# Nanobody design against a Pseudomonadota DUF6968 domain-containing protein

Target, DUF6968 domain-containing protein: MIETPFVDRRFELDGGELIVRFFAPSKAPGGEFQCPYVIGWPEREVRRYACGEDGLQALMLAMRTVHSDLVESDAYKAGRLTWCDQADLDLPPTWGVGPLYDRPPQP

Starting nanobody, with both chains numbered sequentially: QVQLVESGGGLVQPRGSLRLSCAASGFTFSEYNMSWYRQAPGKEREMVSTINLNGAYTNYSDSVKGRFTISRDNAKNTVYLHMNSLKPEDTAVYYCNAGRRRYFPWGQGTQVTVSS

Predicted structure:
């Protein structure tokens, strides 16, 4: 695992942020691909990885697992966790649609 | 068809109070953080206050802290701005929209005028 994240996402959590970091998928000794990720809860970081048949699937499964973990959290259920000020966190499998994609960012 | 309809503005004396309302339709209101903005003549539109999905977190610009209170009623698809201790510099057209992204077309706004 390299220490520099491949991509990240910053969520609104109350008056601060929850930062989720994904690291570049790599092939493990067992032959599976692993995509490490960190969920930066204020009270403690959660460090895990997802496994896939290739790097792309490992990344997509990491994002799906993060999505599930976030929507099941007490913060999300309480309406305290949003992304771009919306409840839709734009993570797989229901991502890539809606106002942010219909109207790209403009002033 | 998304609509945001602001109301409750008017002419008020300094240190007076007003309650603004923003009725929302055409989208799932409870899925968005909501914000009040204002625009004074010759100035850029600025965010005044923000409220999260269920109202548990609110935030205010420094210029209105302690004087303004944002609230929402998801059952009525409405966001409110209670303004107290009004000052001439609060004179502006007030608008609502979703958070910092302003997802929706602006409504007409509601004029607040604080006379001396």

All structures and binding effects described here come from computation, and none was measured.

## CDR3 and the target's C-terminal segment

The first variant made Y103W in the binder's CDR3. The tyrosine had hydrogen-bonded to target Q86 and the C84 backbone, and rested against target P99 and L100. Predicted engagement was reduced relative to the starting design, which was kept. The variant could not be placed reliably on the target, perhaps because the larger indole did not fit the tyrosine's space.

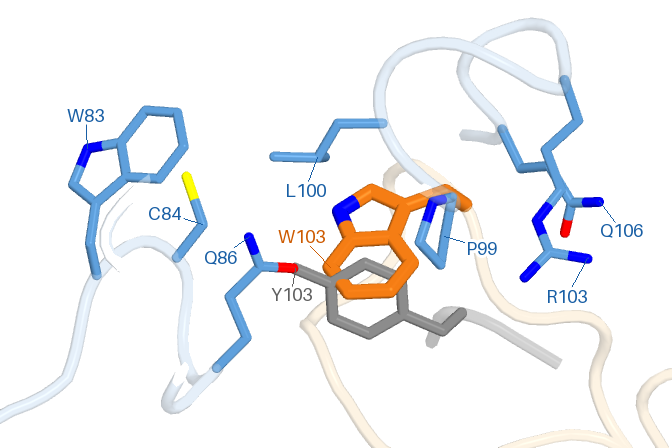
Y103W near target C84, Q86, P99 and L100, with the old side chain gray, the new one orange and target residues blue. Only one of the repeated predictions is pictured each time, with dashes for its possible hydrogen bonds; the text follows the consensus of the predictions, so the two can differ.

R102H replaced a binder arginine that had no consistent target contact. The change increased predicted affinity and became the best design so far. Histidine made no consistent contact either, and binder R100 lost its salt bridge to target E12, so the contacts did not explain the gain.

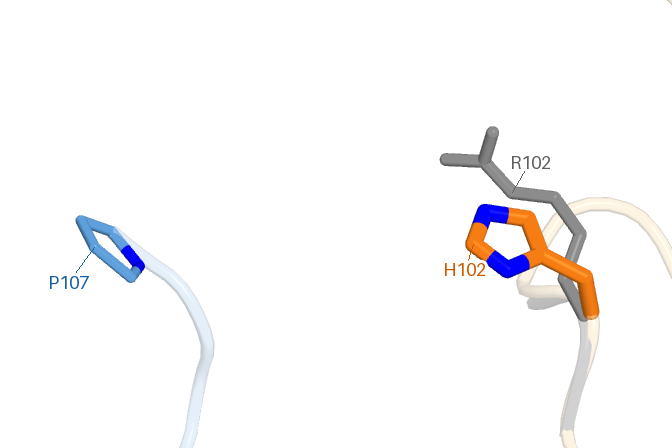
R102H near target P107.

## CDR1 and CDR2 along the target's loops

L53W altered a CDR2 leucine that lay against target G79, T82 and A87. Predicted binding was much weaker than for the best design so far, and no dependable complex emerged. Leucine sat close to these small residues, where there may have been too little room for tryptophan.

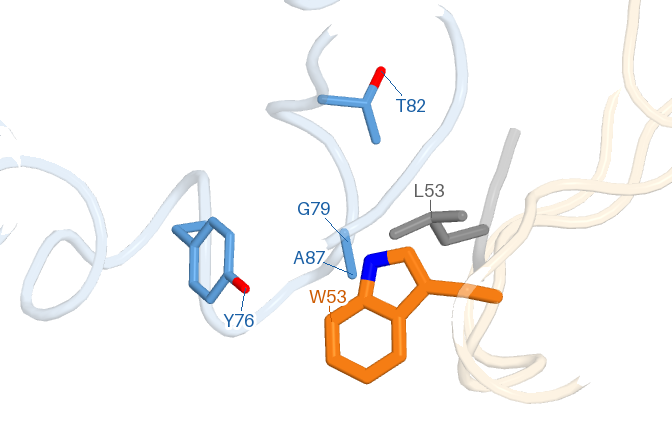
L53W beside target G79, T82 and A87.

In N33R+Y57F, the original binder N33 had hydrogen-bonded to target T82 and D85 and paired backbones with D85, while binder Y57 had covered target D14 and G15. The pair strongly destabilized the modelled complex and was dropped. The binder's position was uncertain, and this variant alone could not separate the two mutations.

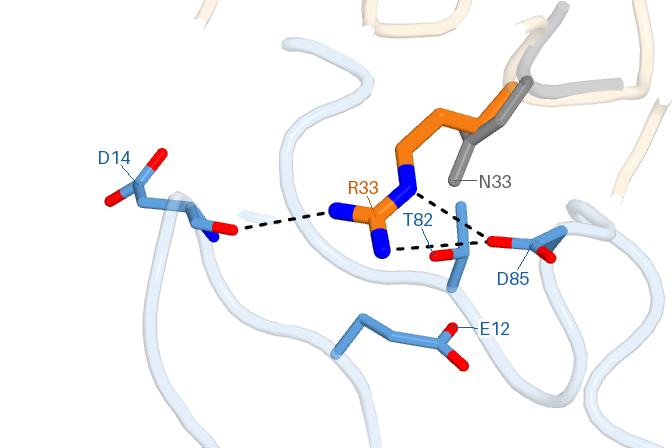
N33R among target E12, D14, T82 and D85.

T28D put a negative charge at a CDR1 position without regular target contact. The result was predicted to be a looser binder than the best design so far. Aspartate also stayed clear of the target, but binder R100 lost its backbone hydrogen bond to target D85, and binder R101 and Y103 lost contacts with target C84, which R100 now touched. An indirect effect on the loops or repulsion from the acidic target surface was possible.

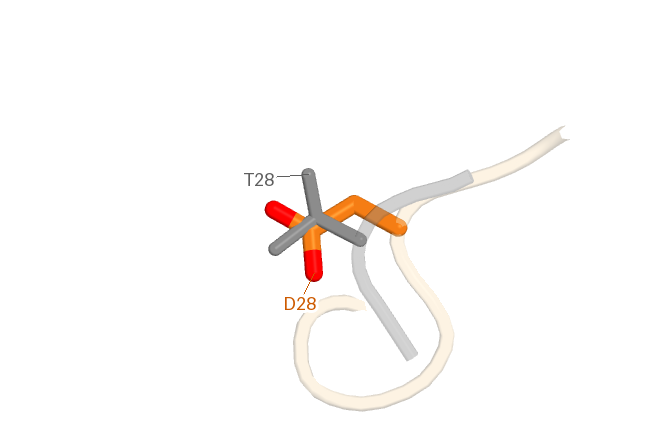
T28D, with no target residue close enough to be drawn.

Y57F alone removed the hydroxyl from the binder ring lying over target D14 and G15. It was a large predicted regression. Phenylalanine still touched both residues, yet binder R100 lost its salt bridge and backbone hydrogen bond to target D85, and binder Y103 lost its bond to the target C84 backbone. The hydroxyl may have helped seat the binder at this polar edge, and its removal could have been enough to account for the N33R+Y57F result.

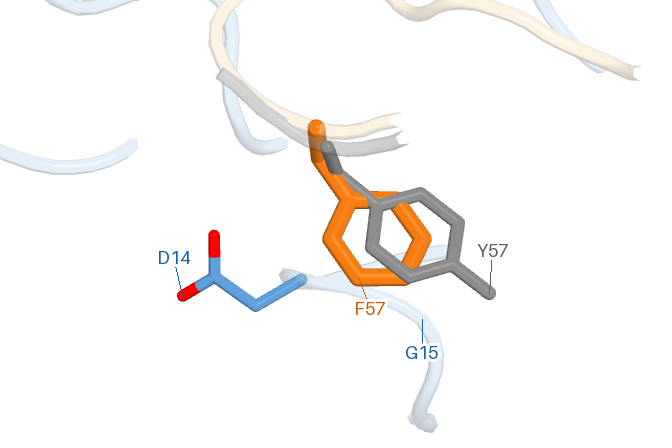
Y57F beside target D14 and G15.

N33R+N54S changed the binder asparagine bonded to target T82 and D85, and the one that touched target A78 and hydrogen-bonded to its backbone. Predicted engagement fell sharply, with no reliable binding geometry. Serine may have been too short to reach A78, although neither mutation was tested alone.

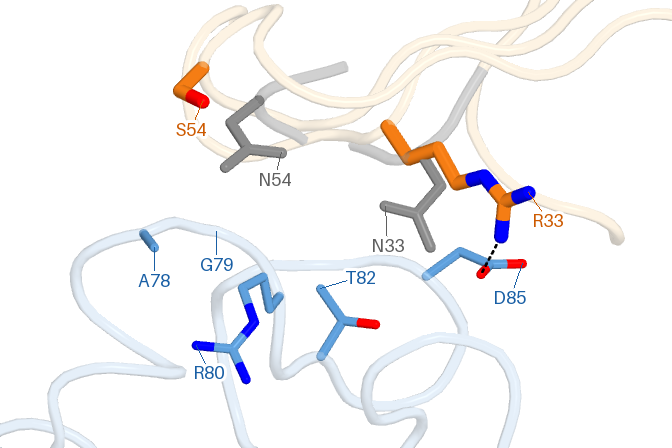
N33R+N54S near target A78, G79, T82 and D85.

E31K+N33R+Y57F reversed the charge of binder E31, which touched target A87 and paired with its backbone, while also changing the residues facing target T82 and D85 and target D14 and G15. Together the mutations greatly decreased predicted affinity, and the model did not settle on a complex. Because Y57F had been damaging alone, this said little about the two added positive charges.

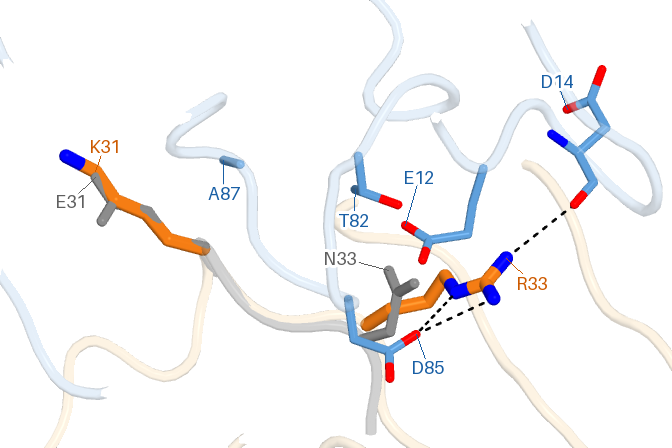
E31K and N33R near target E12, D14, D85 and A87.

E31K+N33R+Y103P combined the same CDR1 mutations, facing target A87, T82 and D85, with replacement of the binder tyrosine that bonded to the target C84 backbone and touched target P99 and L100. Predicted binding was stronger, and this became the best design so far, with R102H retained.

Binder K31 preserved the contacts with target A87. Binder R33 kept the backbone pairing with target D85 and added a salt bridge to it, a hydrogen bond to the D14 backbone and contact with E12. Binder P103 met target Q106. Elsewhere, binder Y57 gained a hydrogen bond to the target G15 backbone and binder G99 gained one to target D85. Binder R100 traded its salt bridge with target D85 for one with E12, and binder R101 left target C84. Arginine plausibly suited this acidic cluster, and proline may have reshaped CDR3, but no single mutation could be credited.

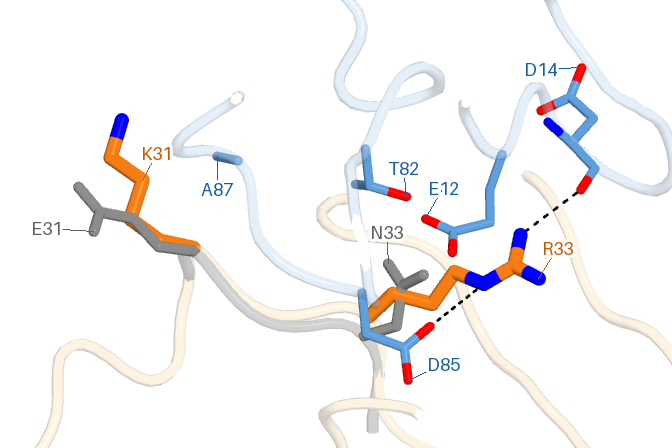
E31K and N33R beside target E12, D14, D85 and A87.

R33P removed the binder arginine that engaged target E12, D14 and D85. It severely destabilized the modelled complex, leaving no trustworthy placement. Proline lacks both the charge and the backbone NH, so it probably disrupted the backbone pairing with D85 as well as the salt bridge.

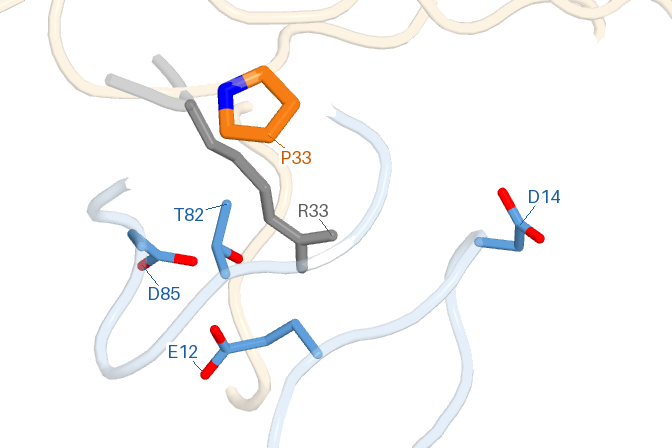
R33P among target E12, D14, T82 and D85.

## The loops around target D85, R103 and P105

A98K+G99V+H102F changed three CDR3 residues. Binder A98 had grazed target D85, and binder G99 had hydrogen-bonded to it through its backbone. Binder H102 by now bonded to the backbones of target L100 and R103 and touched target L100 and P105. The variant was predicted to bind far more loosely than the best design so far and could not be positioned with confidence. Crowding near D85 and the loss of histidine's polar ring were both possible causes.

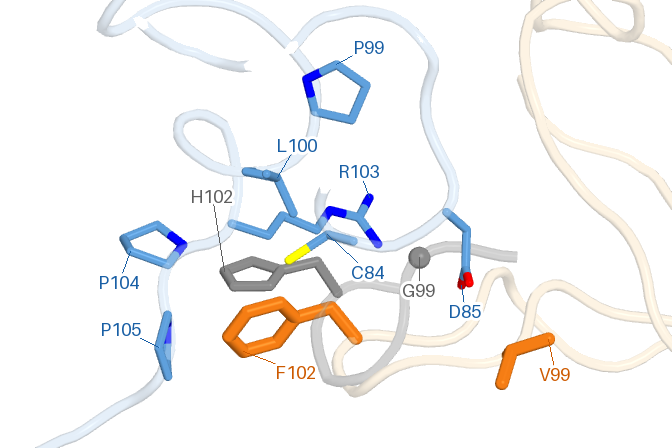
G99V and H102F near target C84, D85, L100, R103 and P105.

Y57H+H102W replaced the binder tyrosine anchored at target D14 and G15 and the histidine lying against target L100 and P105. This was a major step back in predicted binding. Binder W102 kept the hydrogen bonds to the target L100 and R103 backbones and extended its packing to target C84 and R103. However, binder H57 left target D14 and G15 for R80, and binder R100 no longer rested against target C84 and D85. Given the Y57F result, losing tyrosine was the likelier cause, though tryptophan may also have displaced R100.

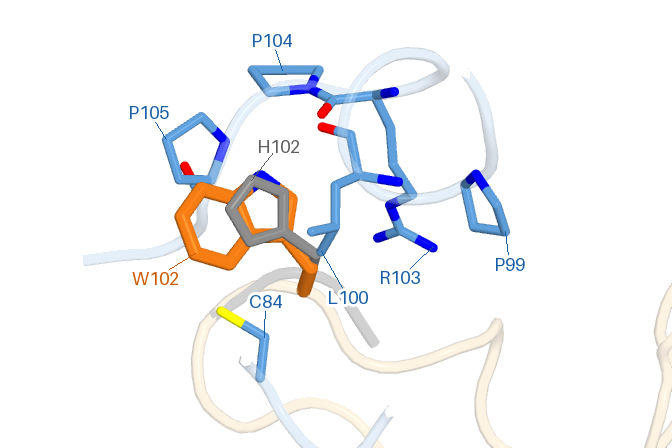
H102W among target C84, L100, R103 and P105.

A98G+P105G replaced two binder residues that only brushed the target, A98 at target D85 and P105 at target R103. Predicted engagement was greatly reduced. Neither glycine held a contact, but such marginal losses hardly explained the result. More likely, added flexibility made CDR3 less able to hold its binding shape.

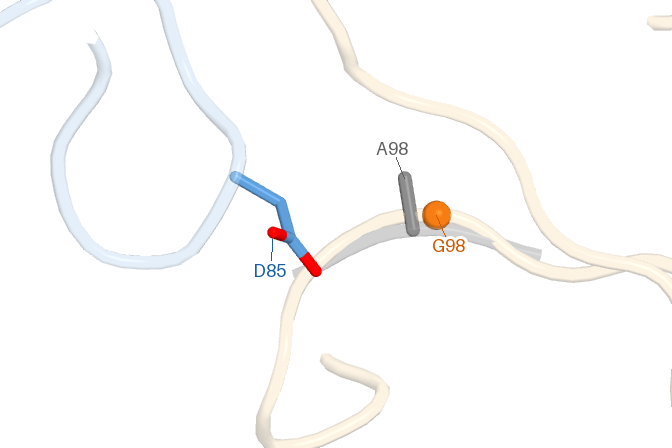
A98G near target D85.

N54V+G99K+R101V changed binder N54, bonded to the target A78 backbone, binder G99, bonded to target D85, and binder R101, which touched target P105 and hydrogen-bonded to the Q106 backbone. The combination lowered predicted affinity substantially and gave no credible complex. Valine side chains cannot form hydrogen bonds, and lysine may have crowded the glycine's site, but their contributions were unresolved.

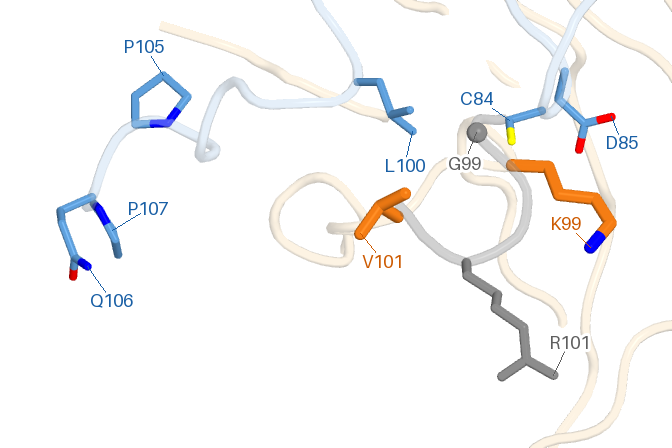
G99K and R101V near target D85, P105 and Q106.

## The acidic patch and its neighbors

R33G+Y57N shortened the binder side chain engaging target E12, D14 and D85 and the one covering target D14 and G15. Modelled binding was far weaker. Binder G33 retained only the backbone pairing with target D85, and binder N57 scarcely reached D14 and G15. Binder G99 and R100 lost their backbone hydrogen bonds to target D85, although R100 gained a salt bridge to it, and binder L53 left target G79. Backbone pairing at position 33 was apparently not enough with both side chains shortened.

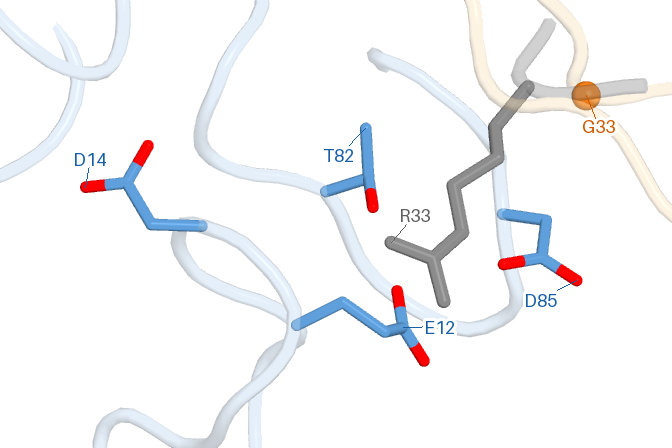
R33G among target E12, D14, T82 and D85.

Y32H changed a CDR1 tyrosine that leaned on target Q86. It markedly destabilized the predicted complex and was not kept. Histidine still touched Q86, but binder R100 lost its salt bridge to target E12 and its packing against C84 and D85. The larger tyrosine ring may have supported the neighboring CDR3.

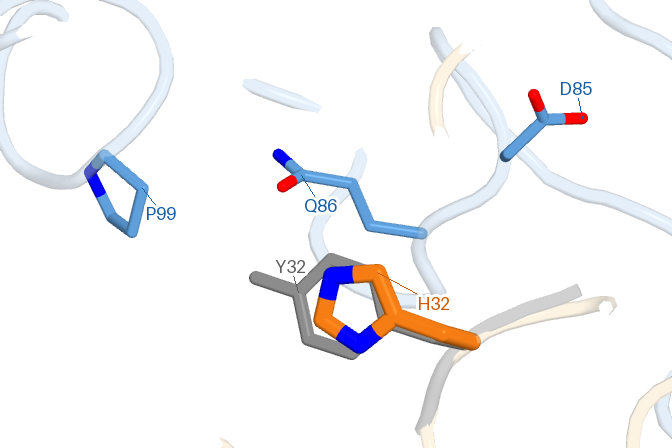
Y32H near target D85, Q86 and P99.

In R100K+F104W, the original binder R100 had formed a salt bridge with target E12, touched C84 and D85 and made a backbone hydrogen bond to D85. Binder F104 had only grazed target R103. The variant was predicted to bind more tightly than the best design so far and replaced it. Binder K100 kept the C84 and D85 contacts and touched E12 without a salt bridge, while binder W104 lay against target P99 and R103. The broader aromatic surface could explain the gain, but the mutations were not separated.

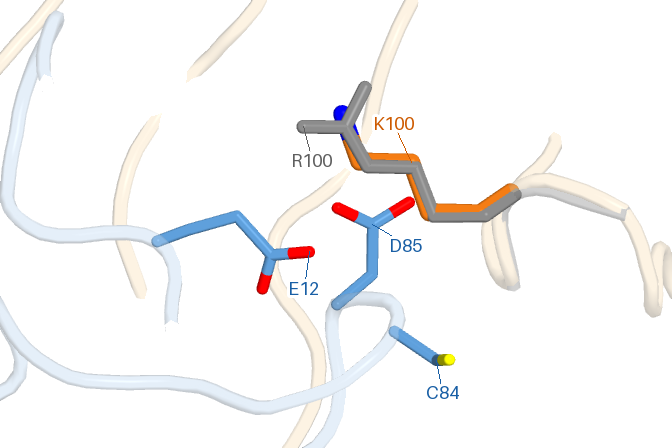
R100K beside target E12, C84 and D85.

## The resulting interface

The best design overall carried E31K+N33R+R100K+R102H+Y103P+F104W. It was predicted to bind far better than the start, with a confidently modelled interface.

Final nanobody: QVQLVESGGGLVQPRGSLRLSCAASGFTFSKYRMSWYRQAPGKEREMVSTINLNGAYTNYSDSVKGRFTISRDNAKNTVYLHMNSLKPEDTAVYYCNAGKRHPWPWGQGTQVTVSS

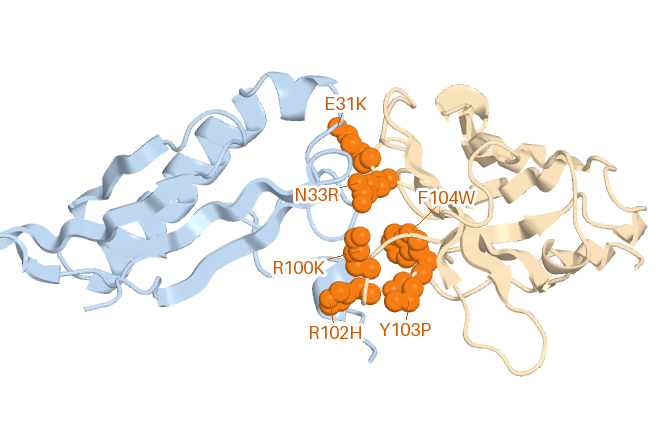
The whole final complex, with the target pale blue, the binder pale orange and side chains that differ from the start as orange spheres.

The predictions favored a binder centered on target D85, with backbone hydrogen bonds from binder positions 33, 99 and 100, and another from position 31 to target A87. The best design placed arginine at 33 and lysine at 100 against the acidic patch, though a salt bridge to target E12 was not essential. Tyrosines at binder positions 32 and 57 and leucine at 53 had the clearest support, since single replacements at each were very costly. Binder N54 and R101 supplied hydrogen bonds to the target backbone, but were only changed in combinations.

Along the target's C-terminal segment, the predictions favored histidine at binder position 102 and, as parts of combinations, proline at 103 and tryptophan at 104. They argued against tryptophan at 53 or 103, proline at 33, aspartate at 28 and removal of the Y57 hydroxyl. Less certainly, they also disfavored bulk at binder positions 98 and 99 and paired glycines at 98 and 105.